User: The target is the head-tail adaptor protein of Clostridium tetani: MFYKHTMSLWNKGKKYLDKIKQVHYKETELVTNFKCDIQPLTQEKALGIYGITQACSHVIYMDLVPFLIVNEQVLKRNGNTYEIVKVVEWEEEEDPDFNYKEVVINEIH

The starting design is a 63-residue minibinder: MSEAERYRRKVIKKIRELFEKYGGLDKEDIMKKLEEKAKEEEDDNLKARLFYLGKRKIDSKFR

Structure prediction before any mutation:
Amino acid sequence: MFYKHTMSLWNKGKKYLDKIKQVHYKETELVTNFKCDIQPLTQEKALGIYGITQACSHVIYMDLVPFLIVNEQVLKRNGNTYEIVKVVEWEEEEDPDFNYKEVVINEIH
Amino acid sequence: MSEAERYRRKVIKKIRELFEKYGGLDKEDIMKKLEEKAKEEEDDNLKARLFYLGKRKIDSKFR
């Protein structure tokens, strides 16, 4: 049985350096919690399903939403941060229950 | 056509077939049929899509 998950969406913001020259970003939260279903995705499946050769770790399934998800943003859940690799939207079905979004993401530390 | 589109079309077809056959049942019973159908799938990604979209359709019907 599936249980829905929640994630937050953040702008990465401007890069800055701290006192020891480590790179940081001024992240700002855009969406606090949106409902989704996060699932593991192997590199083999990423290539086969999405044609992706980049590193990736998961795919999320979610409803179509009024906010944008683009590569310059990051997703966060349970202390983990995910880069956005690919966004696929399905919005052409007459039945709106079959219109949704798949987002391929990569966990970073 | 991409493989992602083929996966989606396959899942939509399975959900439509599920509702053609079992649409007269109550929410819990249709959910059990969805779970049974998903267990038949060996591909975890197809299974995940089937659960996600199937649950959305069931929730929409019984809203």

Where does it sit?

Model: Binder helix 1 lies against target Ile49, Trp90 and Phe98. Helix 3 covers target Tyr61 and Tyr100 and reaches the acidic Asp63, Asp95 and Asp97. All structures and binding outcomes here are computed, not measured.

User: Rate E5Y/Y52V. Binder Glu5 touches target Trp90; Tyr52 rests on target Tyr61, Met62 and Tyr100, hydrogen-bonding to Met62 and Asp63.

Model: Very harmful, most likely. No reliable pose emerges. Valine may be too small to replace the ring, though neither mutation is tested alone.

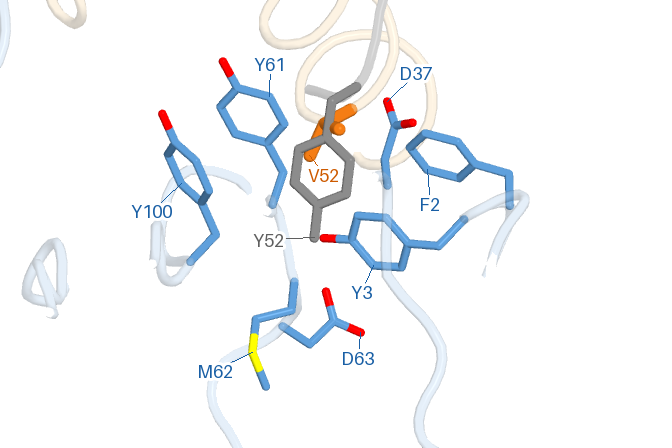
Y52V near target Tyr61 and Tyr100, with the old side chain gray, the new one orange and target residues blue. Dashes in these pictures mark polar contacts in a single prediction; a bond that most other predictions lack is treated as absent in the text.

User: What is expected of E3H/E5L? These helix 1 glutamates touch target Gly48 and Ile49, and Trp90, respectively.

Model: It is expected to diminish binding greatly. His3 keeps only target Gly48, while Leu5 still meets Trp90. Such small contact changes do not explain the drop.

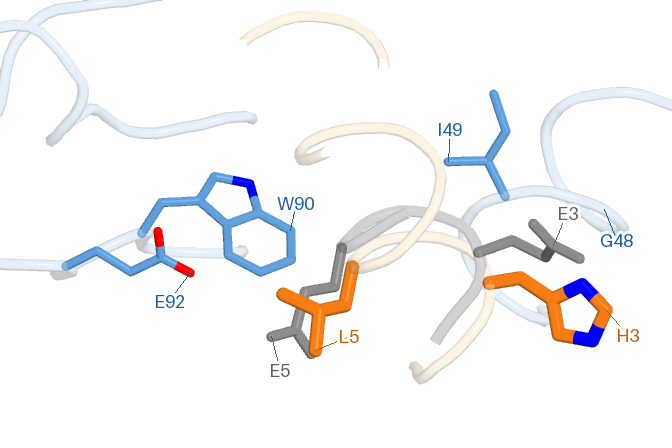
E3H/E5L beside target Gly48, Ile49 and Trp90.

User: Identify the impact of A4W/Y52L. Besides replacing Tyr52, it changes Ala4, which touches target Tyr50 and Trp90 and shares a backbone hydrogen bond with Ile49.

Model: Predicted binding strength decreases sharply. Trp4 keeps that bond and reaches target Val88 and Glu102, but Leu52 loses Met62 and Asp63. The missing ring may matter, as may the added bulk.

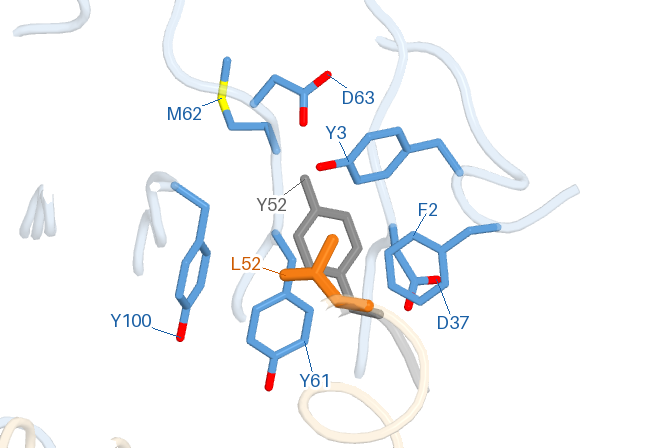
Y52L beside target Tyr61, Met62 and Asp63.

User: What does E3V/F51A do to the complex? Glu3 meets target Gly48 and Ile49; Phe51, on helix 3, meets target Phe2.

Model: Nothing notable is predicted. Both replacements keep those partners, suggesting that neither the charge nor this ring is essential.

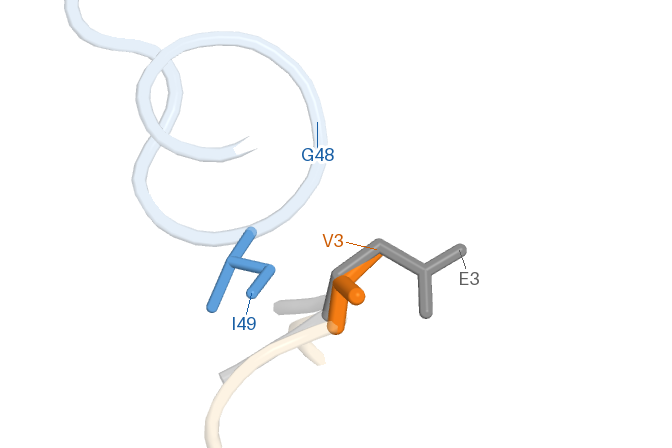
E3V beside target Gly48 and Ile49.

User: Rate N45F/Y52V, both on helix 3. Asn45 touches target Ile49, and Tyr52 the patch around target Tyr61.

Model: Strongly harmful, most likely. Phe45 adds contacts including target Leu41, Tyr50 and Val59, while Val52 loses Met62, Asp63 and Tyr100. The extra packing apparently cannot compensate.

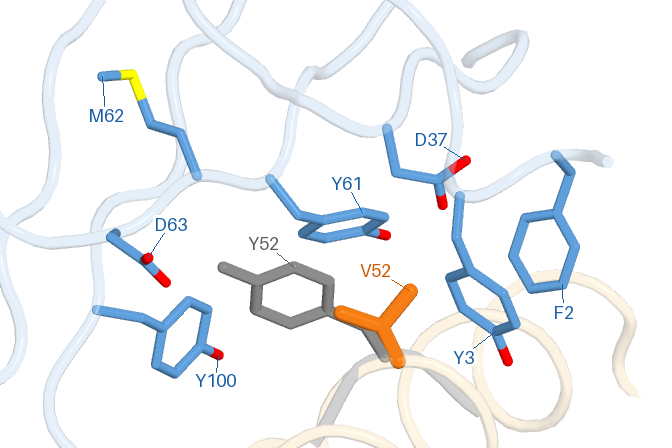
Y52V beside target Tyr61, Met62 and Tyr100.

User: What should I expect from I12L/A48F? Ile12 touches target Glu93 and Phe98; Ala48 faces target Gln39 and Tyr61.

Model: Binding is expected to fall steeply, and the variant cannot be placed with confidence. A ring may crowd the space that alanine occupies, although Leu12 could contribute.

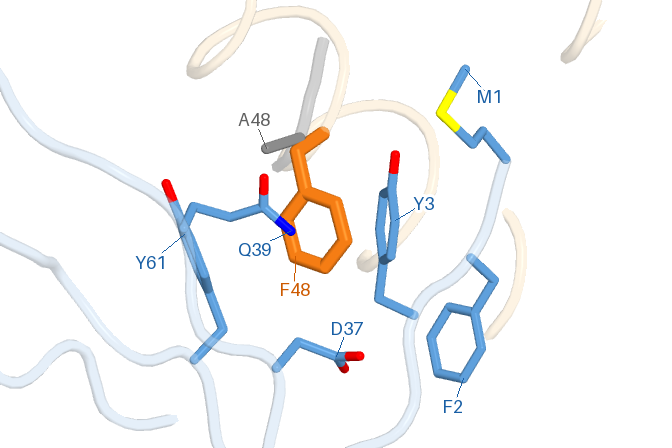
A48F beside target Gln39 and Tyr61.

User: How does D43N/K57R affect binding? Loop residue Asp43 pairs with target Lys45, and Lys57 with target Asp95 and Asp97.

Model: Predicted strength is essentially unaffected. Arg57 keeps both salt bridges and adds target Phe98. Asn43 lets go, but binder Asp44 takes over its bridge, perhaps cushioning the loss.

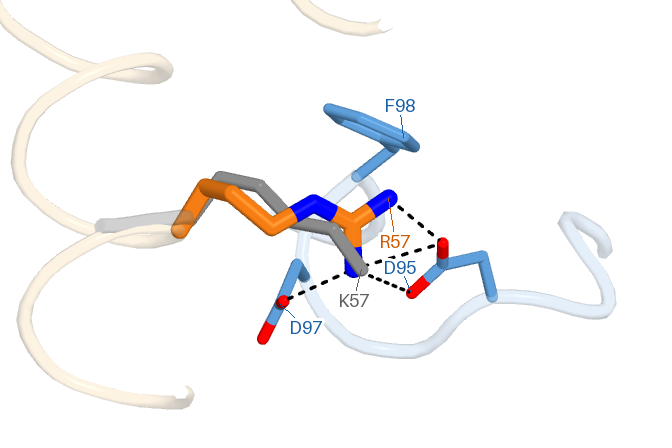
K57R beside target Asp95, Asp97 and Phe98.

User: What does E35K/R56S do? Glu35, on helix 2, only grazes target Met1. Arg56 bridges to target Asp63 and hydrogen-bonds to the Asp97 and Asn99 backbones.

Model: It greatly weakens the modelled complex, leaving no dependable pose. The likelier cause is Ser56, which lacks the reach and charge for that acidic patch.

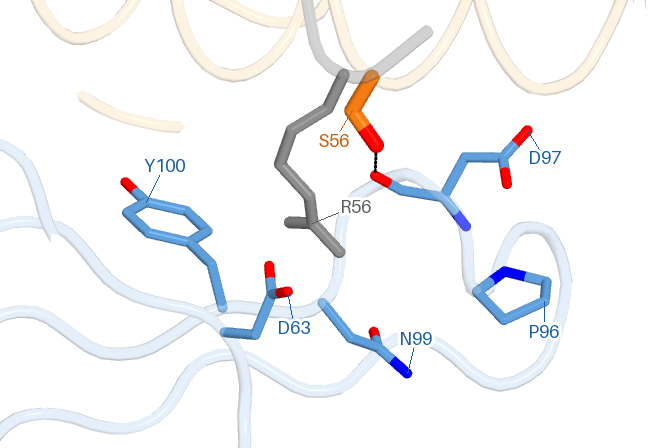
R56S beside target Asp63, Asp97 and Asn99.

User: Rate N45F/F51L. Asn45 touches target Ile49, and Phe51 target Phe2.

Model: Neutral, most likely. Phe45 spreads over target Leu41, Ile49, Tyr50 and Val59, while Leu51 makes no lasting contact. This points to Y52V as the trouble in N45F/Y52V.

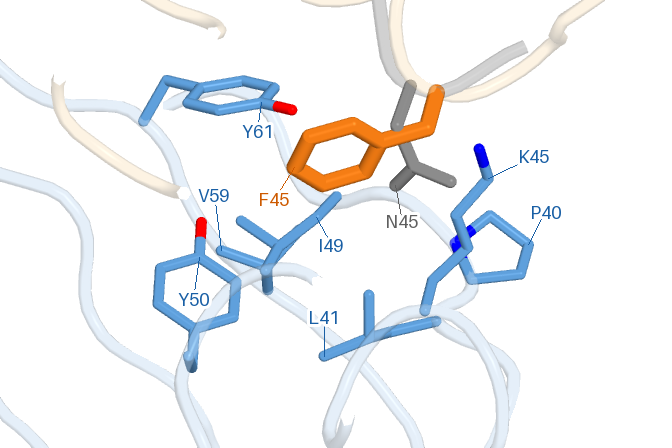
N45F beside target Leu41, Ile49, Tyr50 and Val59.

User: What is expected of Y52F/R56K? Both old residues engage target Asp63, Tyr52 through hydrogen bonds and Arg56 through a salt bridge.

Model: It is expected to enhance binding, and this variant replaces the start as the working design. Phe52 gives up the hydrogen bonds, keeps its packing and adds target Tyr3 and Asp37. Lys56 retains the bridge. Ring and charge seem to be what count, though the credit cannot be divided.

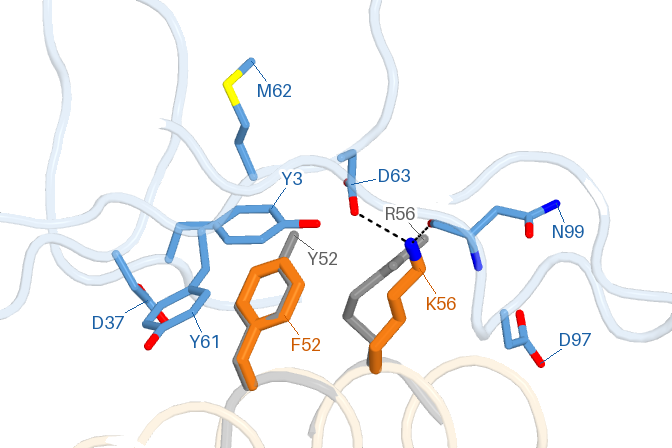
Y52F/R56K beside target Tyr3, Asp37, Tyr61 and Asp63.

User: Identify the impact of I15T/K57R on that design. Ile15 touches target Phe98; Lys57 pairs with target Asp95 and Asp97.

Model: Computed binding strength hardly moves. Thr15 still reaches Phe98 and Arg57 keeps both bridges, so either positive side chain appears to serve.

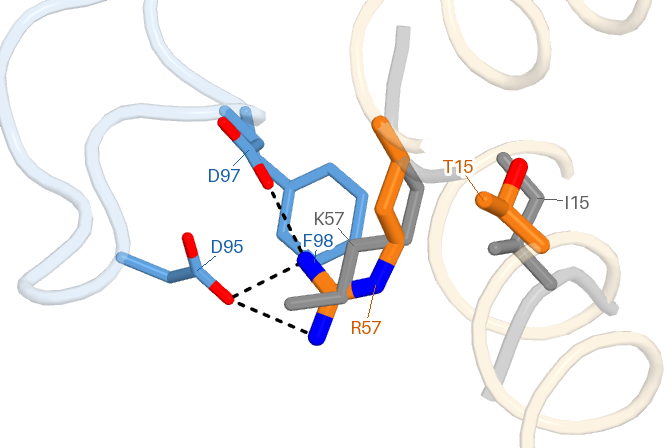
I15T/K57R beside target Asp95, Asp97 and Phe98.

User: What does Y7F/R8H do to the complex? On helix 1, Tyr7 leans on target Ile49, and Arg8 on target Trp90 and Tyr100.

Model: It is predicted to weaken it. Both keep their partners, and His8 adds hydrogen bonds to target Glu92 and Tyr100. However, binder Arg49 loses its bond to target Tyr61, possibly reflecting a shifted fit.

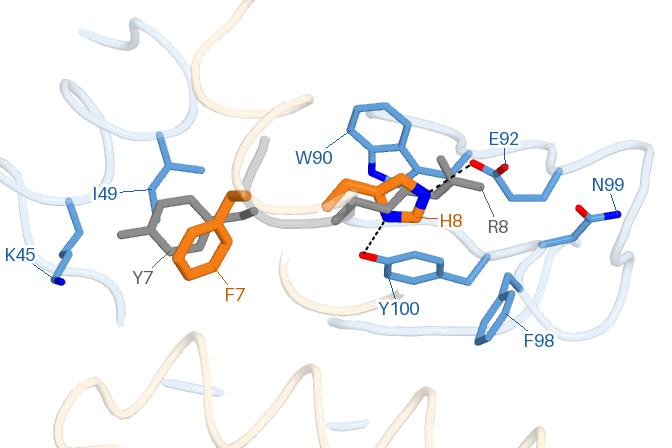
Y7F/R8H beside target Ile49, Trp90, Glu92 and Tyr100.

User: Rate R8K/L53P. Arg8 lies against target Trp90 and Tyr100, and Leu53 against target Phe98 and Tyr100.

Model: Severely harmful, most likely, with no trustworthy pose. Proline lacks a backbone amide hydrogen and probably disrupts helix 3, but lysine's share is unknown.

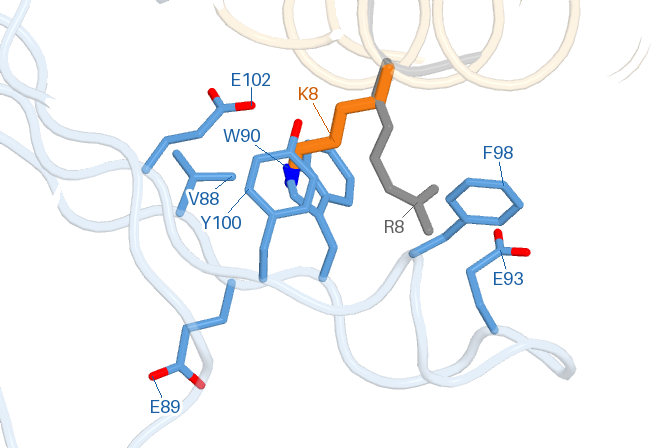
R8K, laid onto the earlier design's pose, beside target Trp90 and Tyr100.

User: What should I expect from N45E/A48N? Asn45 touches target Ile49; Ala48 touches target Gln39 and Tyr61.

Model: Stronger binding is expected, and both mutations join the working design. Glu45 keeps Ile49 and adds target Lys45, where opposite charges may help. Asn48 keeps alanine's partners, suggesting that a modest polar side chain fits.

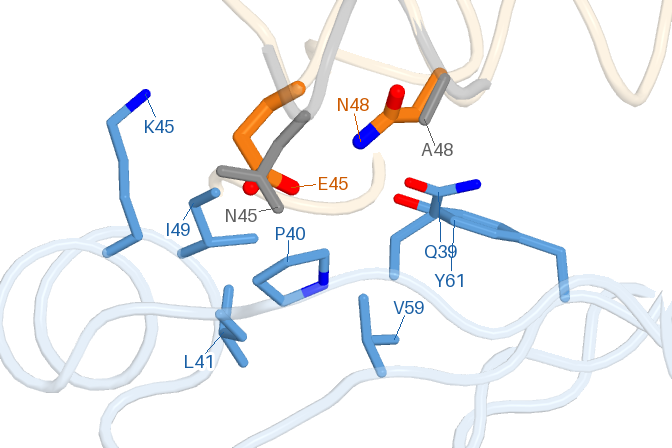
N45E/A48N beside target Gln39, Lys45, Ile49 and Tyr61.

User: How does K56I/S60K affect binding? Lys56 pairs with target Asp63, and Ser60 hydrogen-bonds to target Asp97.

Model: Predicted strength drops sharply. Lys60 forms a salt bridge with Asp97, but Ile56 touches only target Tyr3. The new bridge apparently cannot replace the one to Asp63.

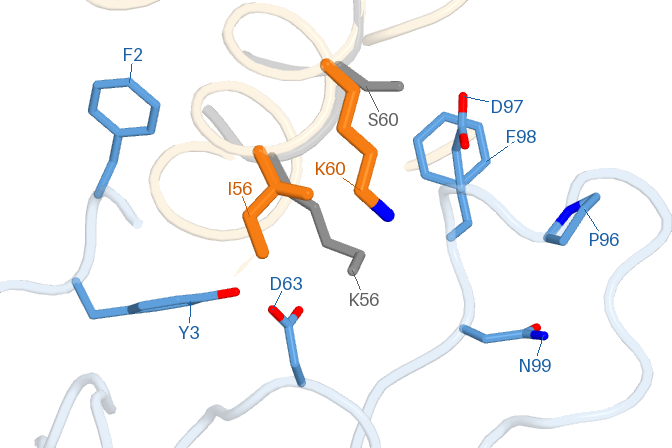
K56I/S60K beside target Tyr3, Asp63 and Asp97.

User: What does F52L/S60H do? Phe52 sits among target Tyr3, Tyr61, Met62 and Tyr100, while Ser60 bonds to target Asp97.

Model: It greatly weakens the modelled complex. His60 keeps the hydrogen bond, but Leu52 loses Met62, again suggesting that this site needs a ring.

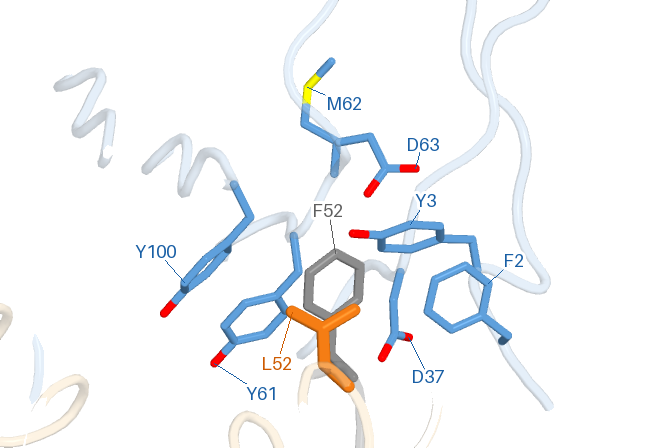
F52L beside target Tyr3, Tyr61, Met62 and Tyr100.

User: Rate R8Y/K55A. In the working design, Arg8 touches target Trp90 and Tyr100, pairs with Glu93 and bonds to the Phe98 backbone. Binder Lys55 touches target Phe2.

Model: Beneficial, most likely, and both are kept. Tyr8 loses the salt bridge but keeps the backbone bond and nestles among Trp90, Phe98 and Tyr100. Ala55 still meets Phe2, and binder Arg9 gains a bridge to target Glu92. A large ring plausibly suits this aromatic cluster, though Ala55 may contribute.

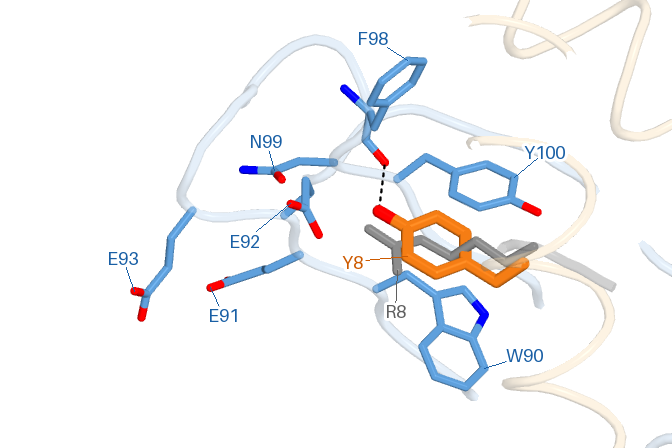
R8Y beside target Trp90, Phe98 and Tyr100.

User: Which design is best overall?

Model: The one carrying R8Y/N45E/A48N/Y52F/K55A/R56K. It is predicted to bind far better than the start, with a confidently modelled interface: MSEAERYYRKVIKKIRELFEKYGGLDKEDIMKKLEEKAKEEEDDELKNRLFFLGAKKIDSKFR

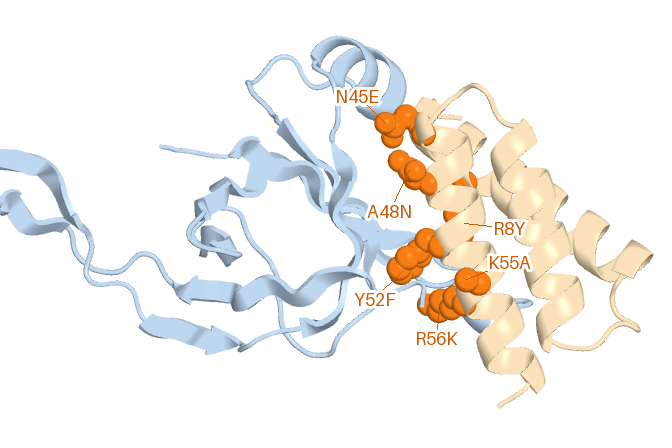
The final complex, with the target pale blue, the binder pale orange and the changed side chains as orange spheres.

User: What does this target want from a binder?

Model: The predictions favor aromatic side chains at two binder positions: phenylalanine at 52, against target Tyr61, Met62 and Tyr100, and tyrosine at 8, among target Trp90, Phe98 and Tyr100. They also favor a positive charge at 56, facing target Asp63, and glutamate at 45, near target Lys45, together with asparagine at 48. The best design retains Arg49, Leu53 and a positive residue at 57, while positions 3, 15, 43 and 51 look tolerant.

They disfavor valine or leucine at 52, an uncharged 56 and, less certainly, a bulky 48 or proline in helix 3. Both variants that replace Glu5 also fare badly. Because the mutations come in pairs, each single-position preference remains an inference.